Student: The target is a WYL domain-containing protein from Archaea, and the chain shown may be only one domain of it.
Target sequence: MVSLTKAEKDKLKEILTKSKDKEAKEIIKKIDNEKKLKYAYYKKDIKAFLRQAFKEKKKVKIRYYSLSSDEIKWRTVSIYQLGSDFIIAYCHLRNEERTFVTDRISQAAILDESYKIPNG
The binder is a minibinder of 64 residues.
Starting binder sequence: QSRMTLEEFREKLKQYAGLSTEELREKARKFVKEAQKLTNKEEKIEYFDMAGGIMELKDKKEDQ

In silico complex, binder last:
Amino acid sequence: MVSLTKAEKDKLKEILTKSKDKEAKEIIKKIDNEKKLKYAYYKKDIKAFLRQAFKEKKKVKIRYYSLSSDEIKWRTVSIYQLGSDFIIAYCHLRNEERTFVTDRISQAAILDESYKIPNG
Amino acid sequence: QSRMTLEEFREKLKQYAGLSTEELREKARKFVKEAQKLTNKEEKIEYFDMAGGIMELKDKKEDQ
Repeated sequence: MVSLTKAEKDKLKEILTKSKDKEAKEIIKKIDNEKKLKYAYYKKDIKAFLRQAFKEKKKVKIRYYSLSSDEIKWRTVSIYQLGSDFIIAYCHLRNEERTFVTDRISQAAILDESYKIPNG
Repeated sequence: QSRMTLEEFREKLKQYAGLSTEELREKARKFVKEAQKLTNKEEKIEYFDMAGGIMELKDKKEDQ
């Protein structure tokens, strides 16, 4: 999931308002309903947000550096296991379980959306 | 403190390039399982990095 700036959202709504595409109204509604997120930027705060999100079973948006691709991508994840140096989580970008190294998370935000850990 | 270079990491990943998507998933799961048994932080992170890299190889195969 890509996070847009306010200016980008405003521009997209302007474009979509002029569109005749029947999906345009639904996209505008999603943009309008997006809440302003509170982000953690420091390692201590990021770790606290991960613990809180796991405890409350809330999805978390993370800014993650992938060593293998040497790229930074935003990911929305549902944490299944919280370790001191890693998390195991369902990644909603790839729709499967992934492991993330905590030290490579540079930003995190707790989302309003809840999740459940599968029974097996 | 020993640290694998990015080039060394990518070289180690090459041995998995010929595997199927299901084999890649299984190899990545094994690295995750083994990482959790380790006590040395640097070594644990290396194993998690291997799992992540293997899963990215799988992603590239699926995206083709």
Where on the target does this binder sit?

Tutor: Mostly on strands, around Tyr64 to Ser66 and Glu96 to Val101, with Asp70, Arg75, Gln81, Phe86 and Ile88 nearby. The loop of Leu67, Ser68 and Ser69 adds to the site, as do Asp85, Arg94 and the helix residues Asp103 and Arg104. So the target offers a greasy patch (Leu67, Phe86, Val101), a polar loop, and a strip of charge where Arg94 and Arg98 flank Glu96. The binder answers with three helices, the third doing most of the work. Everything here, structures and binding effects alike, is predicted by computation; nothing has been measured. Each variant is compared with the template, the best design so far.

Student: Take F48S/D63V first. The binder's Phe48, in helix 3, packs against the target's Phe86 and Thr99, while its Asp63, near the end of that helix, forms a salt bridge with the target's Arg94. What happens?

Tutor: The variant is computed to be unfavorable, so the template stays. Ser48 still touches Phe86 and hydrogen-bonds to Thr99, but Val63 has no lasting target contact. The binder's Val32 and Ala35 move in on the patch without rescuing the result. A likely reason is that serine is too small and polar to replace a phenyl ring, though the lost charge at 63 may matter too.

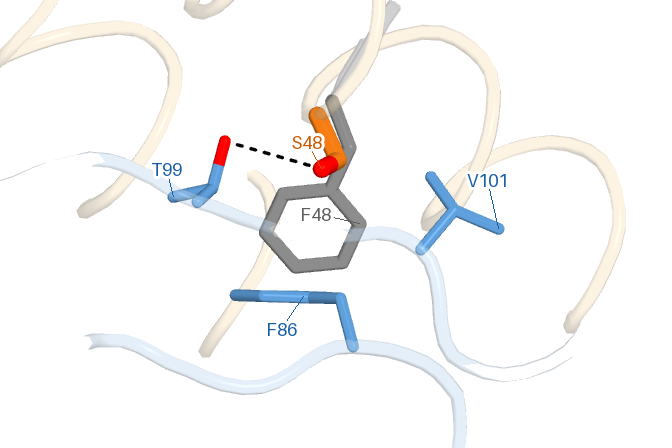
F48S in close-up, with the old side chain gray, the new one orange, and the target's Phe86, Thr99 and Val101 blue. Only one of the repeated predictions is pictured each time, with dashes for its possible hydrogen bonds; a bond that most other predictions lack is treated as absent in the text.

Student: What about arginine there instead, in R25E/F48R? The binder's Arg25, in helix 2, pairs with the target's Glu96, and Phe48 is again the residue on Phe86 and Thr99.

Tutor: This one is computed to be strongly unfavorable, and the template is kept. The predicted complex is too uncertain for its new contacts to be read. Both changes look costly on charge grounds: Glu25 would face Glu96 with the same sign, and Arg48 would bring a charge to a greasy patch. Their shares can't be separated.

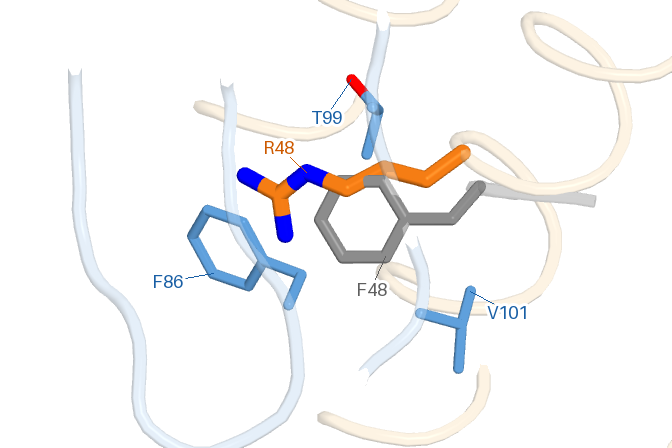
F48R in close-up, with the target's Phe86, Thr99 and Val101.

Student: Now helix 1, with L6M/L13H. The binder's Leu6 packs on the target's Leu67, and its Leu13 only grazes Ser68. Do these matter?

Tutor: Together they are computed to be strongly unfavorable, so neither is carried forward. Met6 leaves Leu67 for Ser68 and Asp70, His13 finds no stable partner, and the binder's Lys58 drifts close to Arg94, a like charge. Losing the greasy contact with Leu67 may contribute, but these shifts seem too small to explain so large a drop.

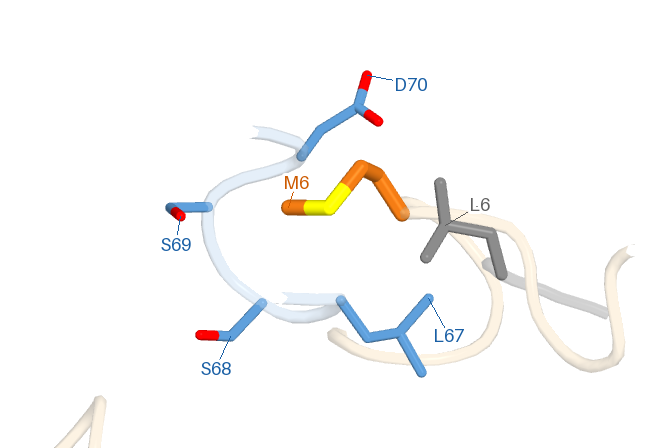
L6M in close-up, with the target's Leu67, Ser68, Ser69 and Asp70.

Student: Next is S2P/G52H. The binder's Ser2 lies in the leading loop and touches nothing on the target. Gly52, in the middle of helix 3, has no side chain to offer and just brushes Ser68.

Tutor: That pair is computed to be favorable, and it becomes the new template. His52 packs on the target's Tyr64 and Phe100 and hydrogen-bonds to the backbone of Thr99. The binder's Glu56 gains a salt bridge with Arg75 but loses its bond to the Ser69 backbone, and Lys41 loses its pairing with Asp103. The likely reason is that histidine, both aromatic and polar, suits this spot. Pro2 still touches nothing, though its share is untested.

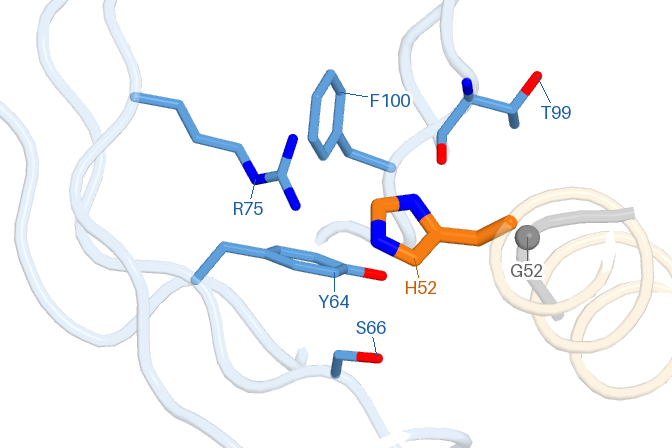
G52H in close-up, with the target's Tyr64, Ser66, Arg75, Thr99 and Phe100.

Student: With Pro2 and His52 in place, consider V32I/F48L. The binder's Val32, in helix 2, lightly touches the target's Ile88 and Thr99; Phe48 still covers Phe86 and Thr99. Can leucine stand in for phenylalanine?

Tutor: Not according to the prediction: the variant is computed to be unfavorable, and the template holds. Yet Leu48 packs on Phe86, Thr99 and also Val101, while Ile32 packs on Thr99. The contact list therefore doesn't explain the drop. The loss of an aromatic ring beside Phe86 is one possibility.

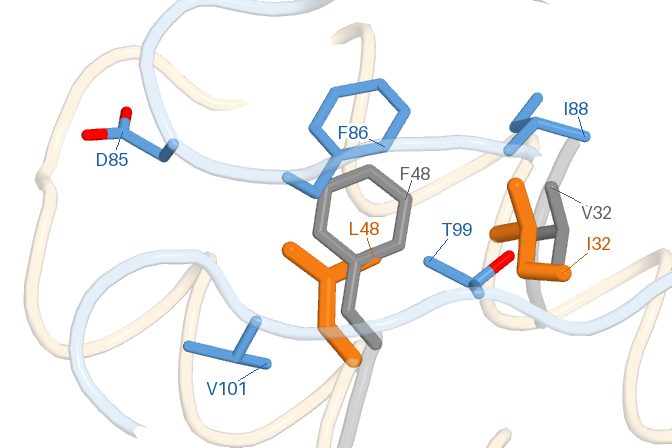
V32I and F48L in close-up, with the target's Asp85, Phe86, Ile88, Thr99 and Val101.

Student: D49E/E62D swaps one acid for another at two places in helix 3. The binder's Asp49 packs on the target's Leu67 and pairs with Arg104; its Glu62 pairs with Arg94 while sitting near the like-charged Glu96.

Tutor: The swap is computed to be neutral, so the template isn't replaced. Glu49 keeps the Arg104 salt bridge and the Leu67 contact, and reaches Val101. Asp62 loses its pairing with Arg94 but stays near Glu96. Keeping the negative charge at 49 probably helps explain why so little changes.

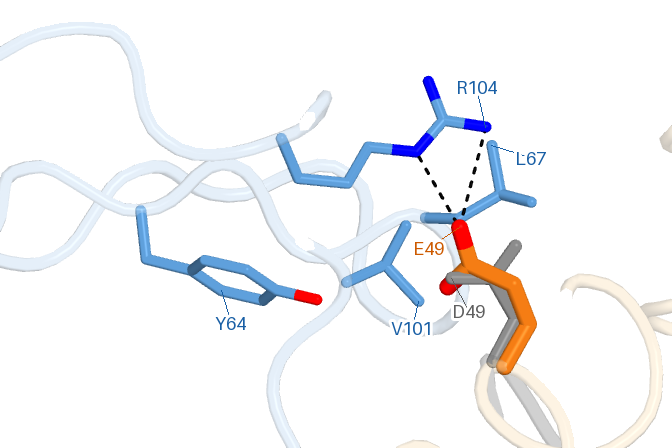
D49E in close-up, with the target's Tyr64, Leu67, Val101 and Arg104.

Student: Then R10H/D49E, which repeats the Asp49 substitution. The binder's Arg10, in helix 1, hydrogen-bonds to the backbone of the target's Leu67 and forms a salt bridge with Asp70.

Tutor: Again the variant is computed to be neutral, and the template remains. His10 gives up Asp70 but hydrogen-bonds to the backbones of Leu67 and Ser68. Glu49 behaves as before, holding Arg104. Histidine's ability to hydrogen-bond to the loop may offset the lost salt bridge.

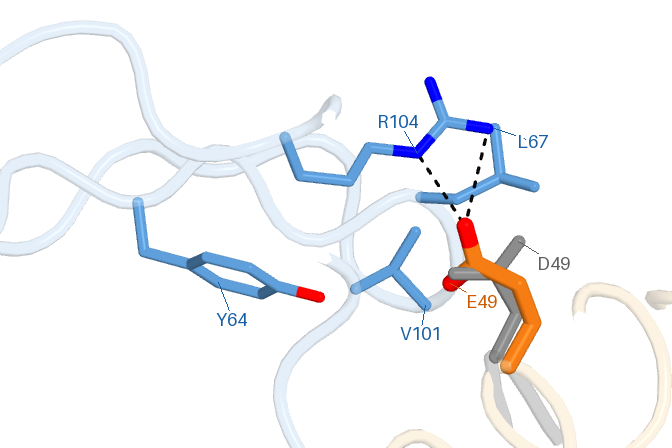
D49E, here alongside R10H, with the target's Tyr64, Leu67, Val101 and Arg104.

Student: What if position 10 can't hydrogen-bond at all? R10L/I45F puts leucine there, and enlarges the binder's Ile45, which packs on the target's Val101 from helix 3.

Tutor: Here the result is computed to be unfavorable, and the template is unchanged. Leu10 packs only on Ser68, losing both the Leu67 backbone and Asp70. Phe45 spreads over Asp85, Val101 and Asp103, while the binder's Lys41 no longer packs on Asp85. Leucine has no charge to offer Asp70, which is a plausible cause, but Phe45 could share the blame.

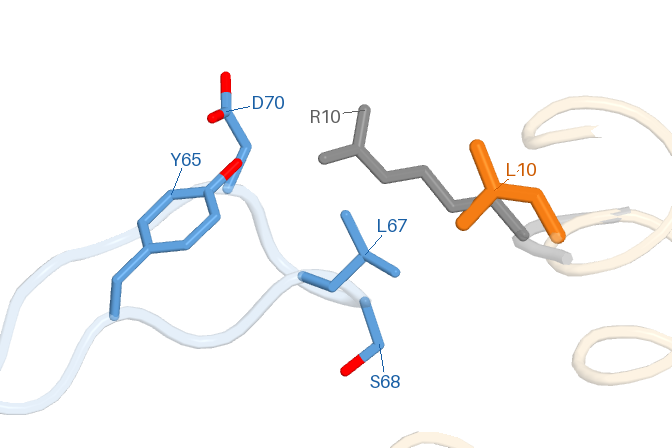
R10L in close-up, with the target's Tyr65, Leu67, Ser68 and Asp70.

Student: K41I/D59F removes two charges from helix 3. The binder's Lys41 pairs with the target's Asp85, and its Asp59 forms salt bridges with Arg94 and Arg98. Could greasy packing make up for them?

Tutor: The variant is computed to be strongly unfavorable, so both charges stay in the template. Ile41 still packs on Asp85, and Phe59 lies against Arg94, Glu96 and Arg98. The binder's His52 and Glu56 turn to Arg98, with Glu56 giving up Ser66 and Ser68. Phenylalanine can't form salt bridges with the two arginines, which probably matters, though Lys41 changes as well.

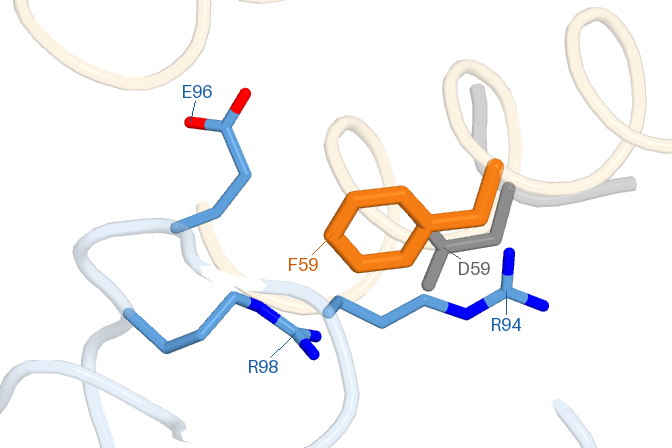
D59F in close-up, with the target's Arg94, Glu96 and Arg98.

Student: Now E56K/D63E. In the template, the binder's Glu56 hydrogen-bonds to the target's Ser66 and Ser68 and pairs with Arg75. Asp63 pairs with Arg94, and its replacement is also an acid.

Tutor: A strongly unfavorable effect is computed, and the template is kept. The modelled complex is too unsure to give new contacts. The reversed charge at 56 is the likelier problem, since lysine would meet Arg75 with the same sign, whereas D63E keeps its charge.

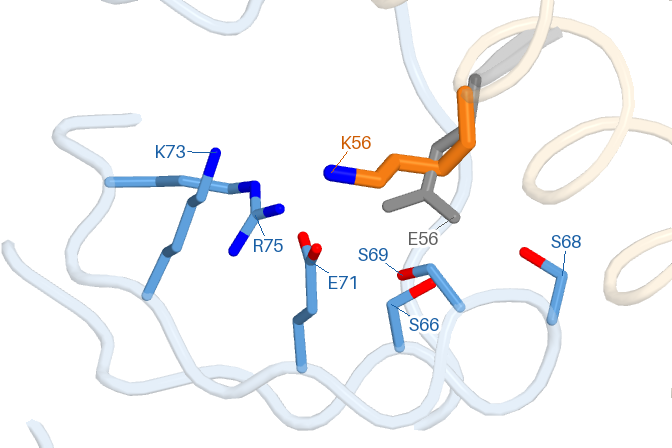
E56K in close-up, with the target's Ser66, Ser68, Ser69, Glu71, Lys73 and Arg75.

Student: R10K/K58N keeps a positive charge at position 10. Arg10 still holds the Leu67 backbone and Asp70. The binder's Lys58, in helix 3, pairs with the target's Glu96, though it sits close to Arg98.

Tutor: This is computed to be unfavorable, so the template stands. Lys10 only skims Leu67, Ser68 and Asp70, and Asn58 hardly meets Glu96. Two salt bridges are gone, one of them because asparagine carries no charge. That fits the drop, but doesn't say which loss counts more.

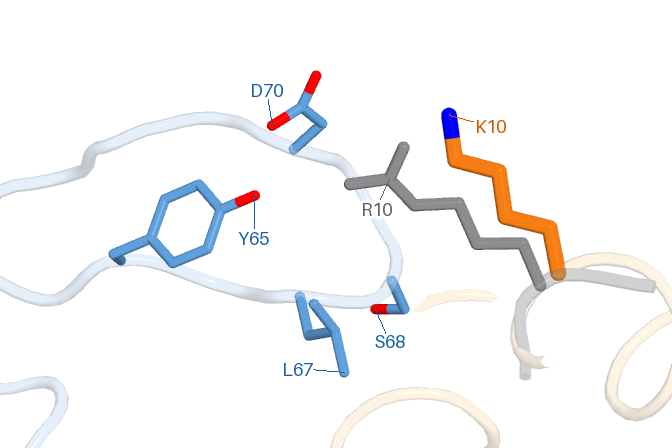
R10K in close-up, with the target's Tyr65, Leu67, Ser68 and Asp70.

Student: And G53L/E56A? The binder's Gly53 makes only slight contact with the target's Ser68, while Glu56 serves Ser66, Ser68 and Arg75.

Tutor: The pair is computed to be strongly unfavorable, and the template doesn't change. No new contacts can be read reliably. Alanine can neither pair with Arg75 nor hydrogen-bond to the serines through its side chain, a likely cost. Leu53 also adds bulk close to the target, so the blame may be shared.

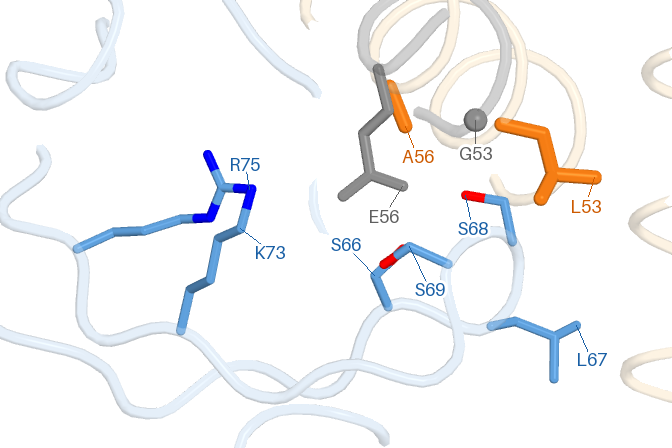
G53L and E56A, with the variant laid onto the earlier design's pose, near the target's Ser66, Leu67, Ser68, Ser69, Lys73 and Arg75.

Student: L6F/V32A makes one side chain larger and another smaller. Leu6 packs on the target's Leu67; Val32 lightly touches Ile88 and Thr99.

Tutor: The exchange is computed to be neutral, so the template keeps Leu6 and Val32. Phe6 shifts to Ser68, Ser69 and Asp70, and Ala32 barely reaches Thr99. In the binder's helix 3, Ile45 takes over from Lys41 in packing on Asp85. Perhaps neither original side chain contributes much, though two opposing effects could also cancel.

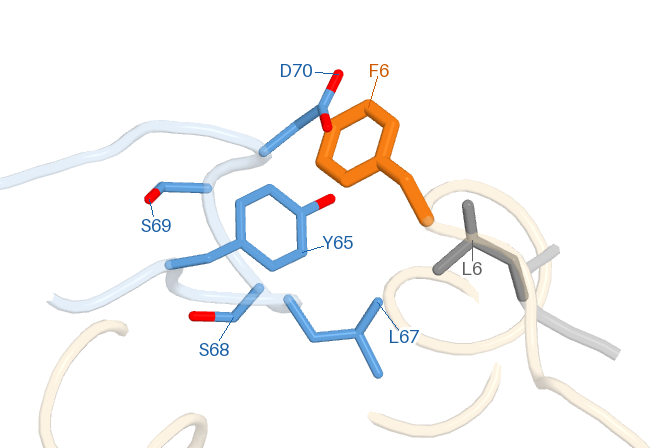
L6F, with the old binder laid onto the new pose, near the target's Tyr65, Leu67, Ser68, Ser69 and Asp70.

Student: M55D/D59E works at the charged strip. The binder's Met55 packs on the target's Glu96 and Arg98, and Asp59 pairs with Arg94 and Arg98.

Tutor: Computed to be unfavorable, this variant leaves the template as it is. Glu59 keeps both salt bridges, but Asp55 touches only Arg98, and the binder's Glu56 loses Arg75. A likely reason is that Asp55 adds negative charge near Glu96, where methionine is neutral. A cost from D59E can't be excluded.

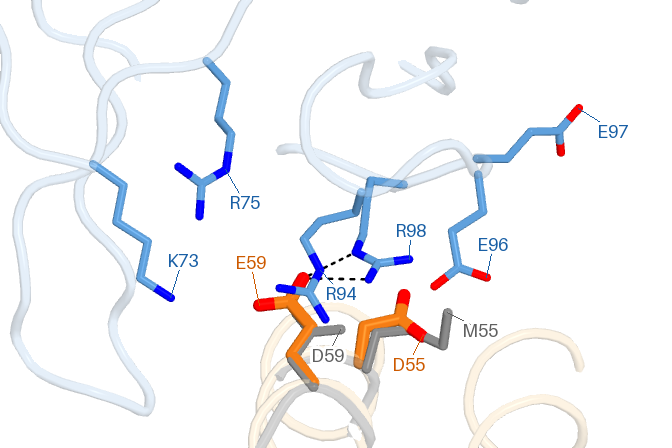
M55D and D59E in close-up, with the target's Lys73, Arg75, Arg94, Glu96, Glu97 and Arg98.

Student: R10E/K58N pairs the earlier Lys58 substitution with a reversed charge at 10. As before, Arg10 holds the target's Leu67 backbone and Asp70, and Lys58 pairs with Glu96. How does it compare?

Tutor: It is computed to be strongly unfavorable, a larger drop than R10K/K58N shows, and the template is retained. Glu10 just grazes Ser68, Asn58 hardly touches Glu96, and the binder's Met55 loses Glu96. Because K58N is common to both variants, the difference points to position 10, where glutamate would repel Asp70.

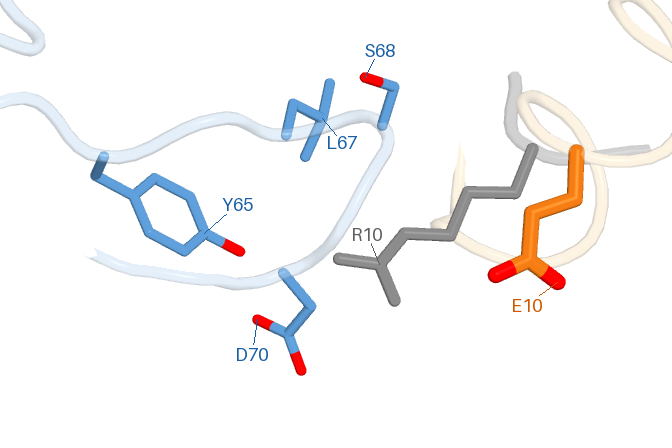
R10E in close-up, with the target's Tyr65, Leu67, Ser68 and Asp70.

Student: F9H/K58R looks milder. The binder's Phe9, in helix 1, packs on the target's Leu67 and Ser68; Lys58 would keep its positive charge facing Glu96.

Tutor: Even so, the variant is computed to be unfavorable, and the template stays. His9 touches the same two residues, and Arg58 keeps both its salt bridge with Glu96 and its closeness to Arg98. The contacts don't account for the drop. Histidine is more polar than phenylalanine, which may suit Leu67 less well.

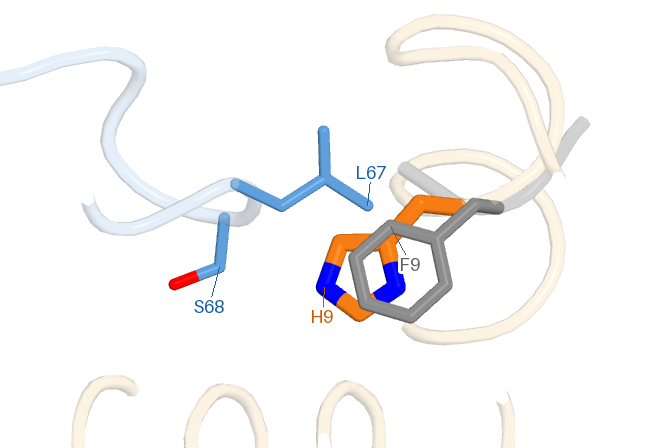
F9H in close-up, with the target's Leu67 and Ser68.

Student: L6K/V32T puts polar groups at two positions seen before. Leu6 packs on the target's Leu67, and Val32 sits lightly by Ile88 and Thr99.

Tutor: The two substitutions together are computed to be favorable, and they join the template. Lys6 still packs on Leu67 while hydrogen-bonding to Tyr65 and forming a salt bridge with Asp70. Thr32 packs on Ile88 and hydrogen-bonds to Thr99. The binder's Lys41 loses its contacts with Asp85, which Ile45 now packs against. New polar partners at both positions probably help, but their shares are unknown.

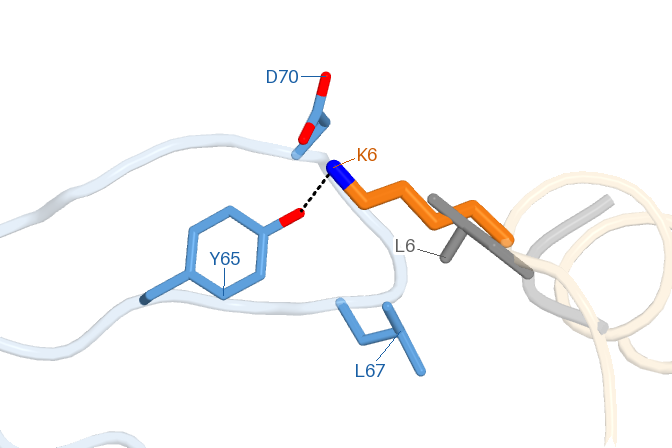
L6K in close-up, with the target's Tyr65, Leu67 and Asp70.

Student: On that template, E56K/E62M returns to Glu56, which hydrogen-bonds to the target's Ser66 and Ser68 and pairs with Arg75. Glu62 pairs with Arg94 but lies near Glu96.

Tutor: The variant is computed to be strongly unfavorable, so the template is not replaced. Its contacts can't be read with any confidence. Lys56 would again set like charges together at Arg75, and Met62 can't pair with Arg94. The first seems the likelier cause, as E56K also appears in an earlier variant with a similar fall.

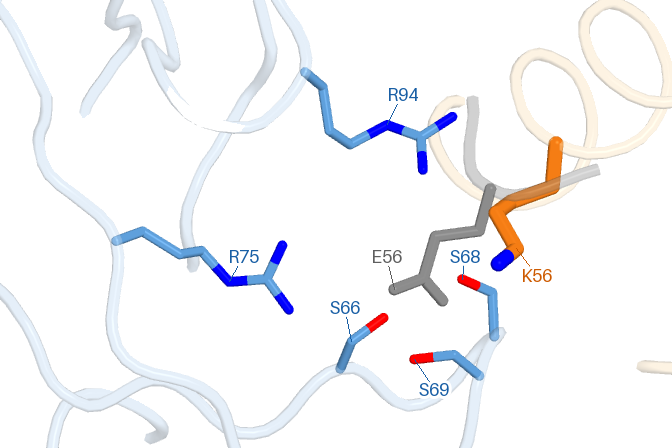
E56K in close-up, with the target's Ser66, Ser68, Ser69, Arg75 and Arg94.

Student: Which design is the overall best, then?

Tutor: The template carrying S2P, G52H, L6K and V32T, which is computed to be favorable against the starting design.
Final binder sequence: QPRMTKEEFREKLKQYAGLSTEELREKARKFTKEAQKLTNKEEKIEYFDMAHGIMELKDKKEDQ

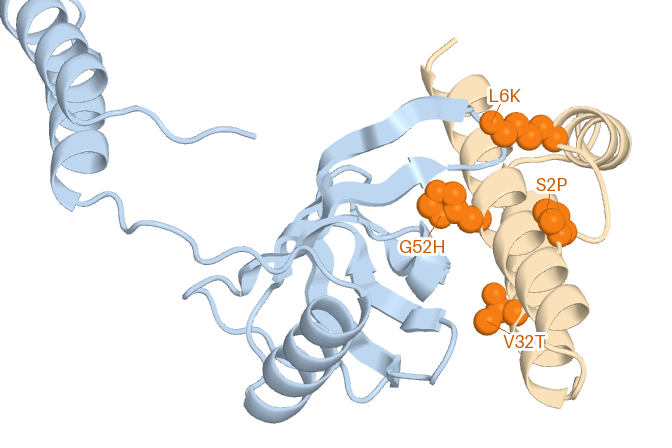
The whole final complex, with the target pale blue, the binder pale orange, and the side chains that differ from the start shown as orange spheres.

Student: What does this target want from a binder?

Tutor: The predictions favor a large aromatic at 48, over Phe86 and Thr99; serine, arginine and leucine all fare worse there, each alongside another substitution. They also favor histidine at 52, between Tyr64 and Phe100, and probably phenylalanine at 9, against Leu67.

Charge should oppose charge. Glu56 suits Arg75 and the nearby serines, and every variant that replaces it falls sharply. Arg10 suits Asp70 and the Leu67 backbone; histidine seems tolerable, leucine and lysine look worse, and glutamate worse still. An acid at 49 faces Arg104, with aspartate and glutamate about equal. Asp59 belongs by Arg94 and Arg98, while Arg25 and Lys58 answer Glu96.

At the edges, lysine at 6 and threonine at 32 are favored as a pair, reaching Asp70 and Thr99. What to avoid is a charge on the greasy patch, a like charge facing Arg75 or Asp70, and an acid at 55 near Glu96. Most of these substitutions were tried in pairs, so the lessons are leads to test one at a time, and whether any of these designs really binds is unknown.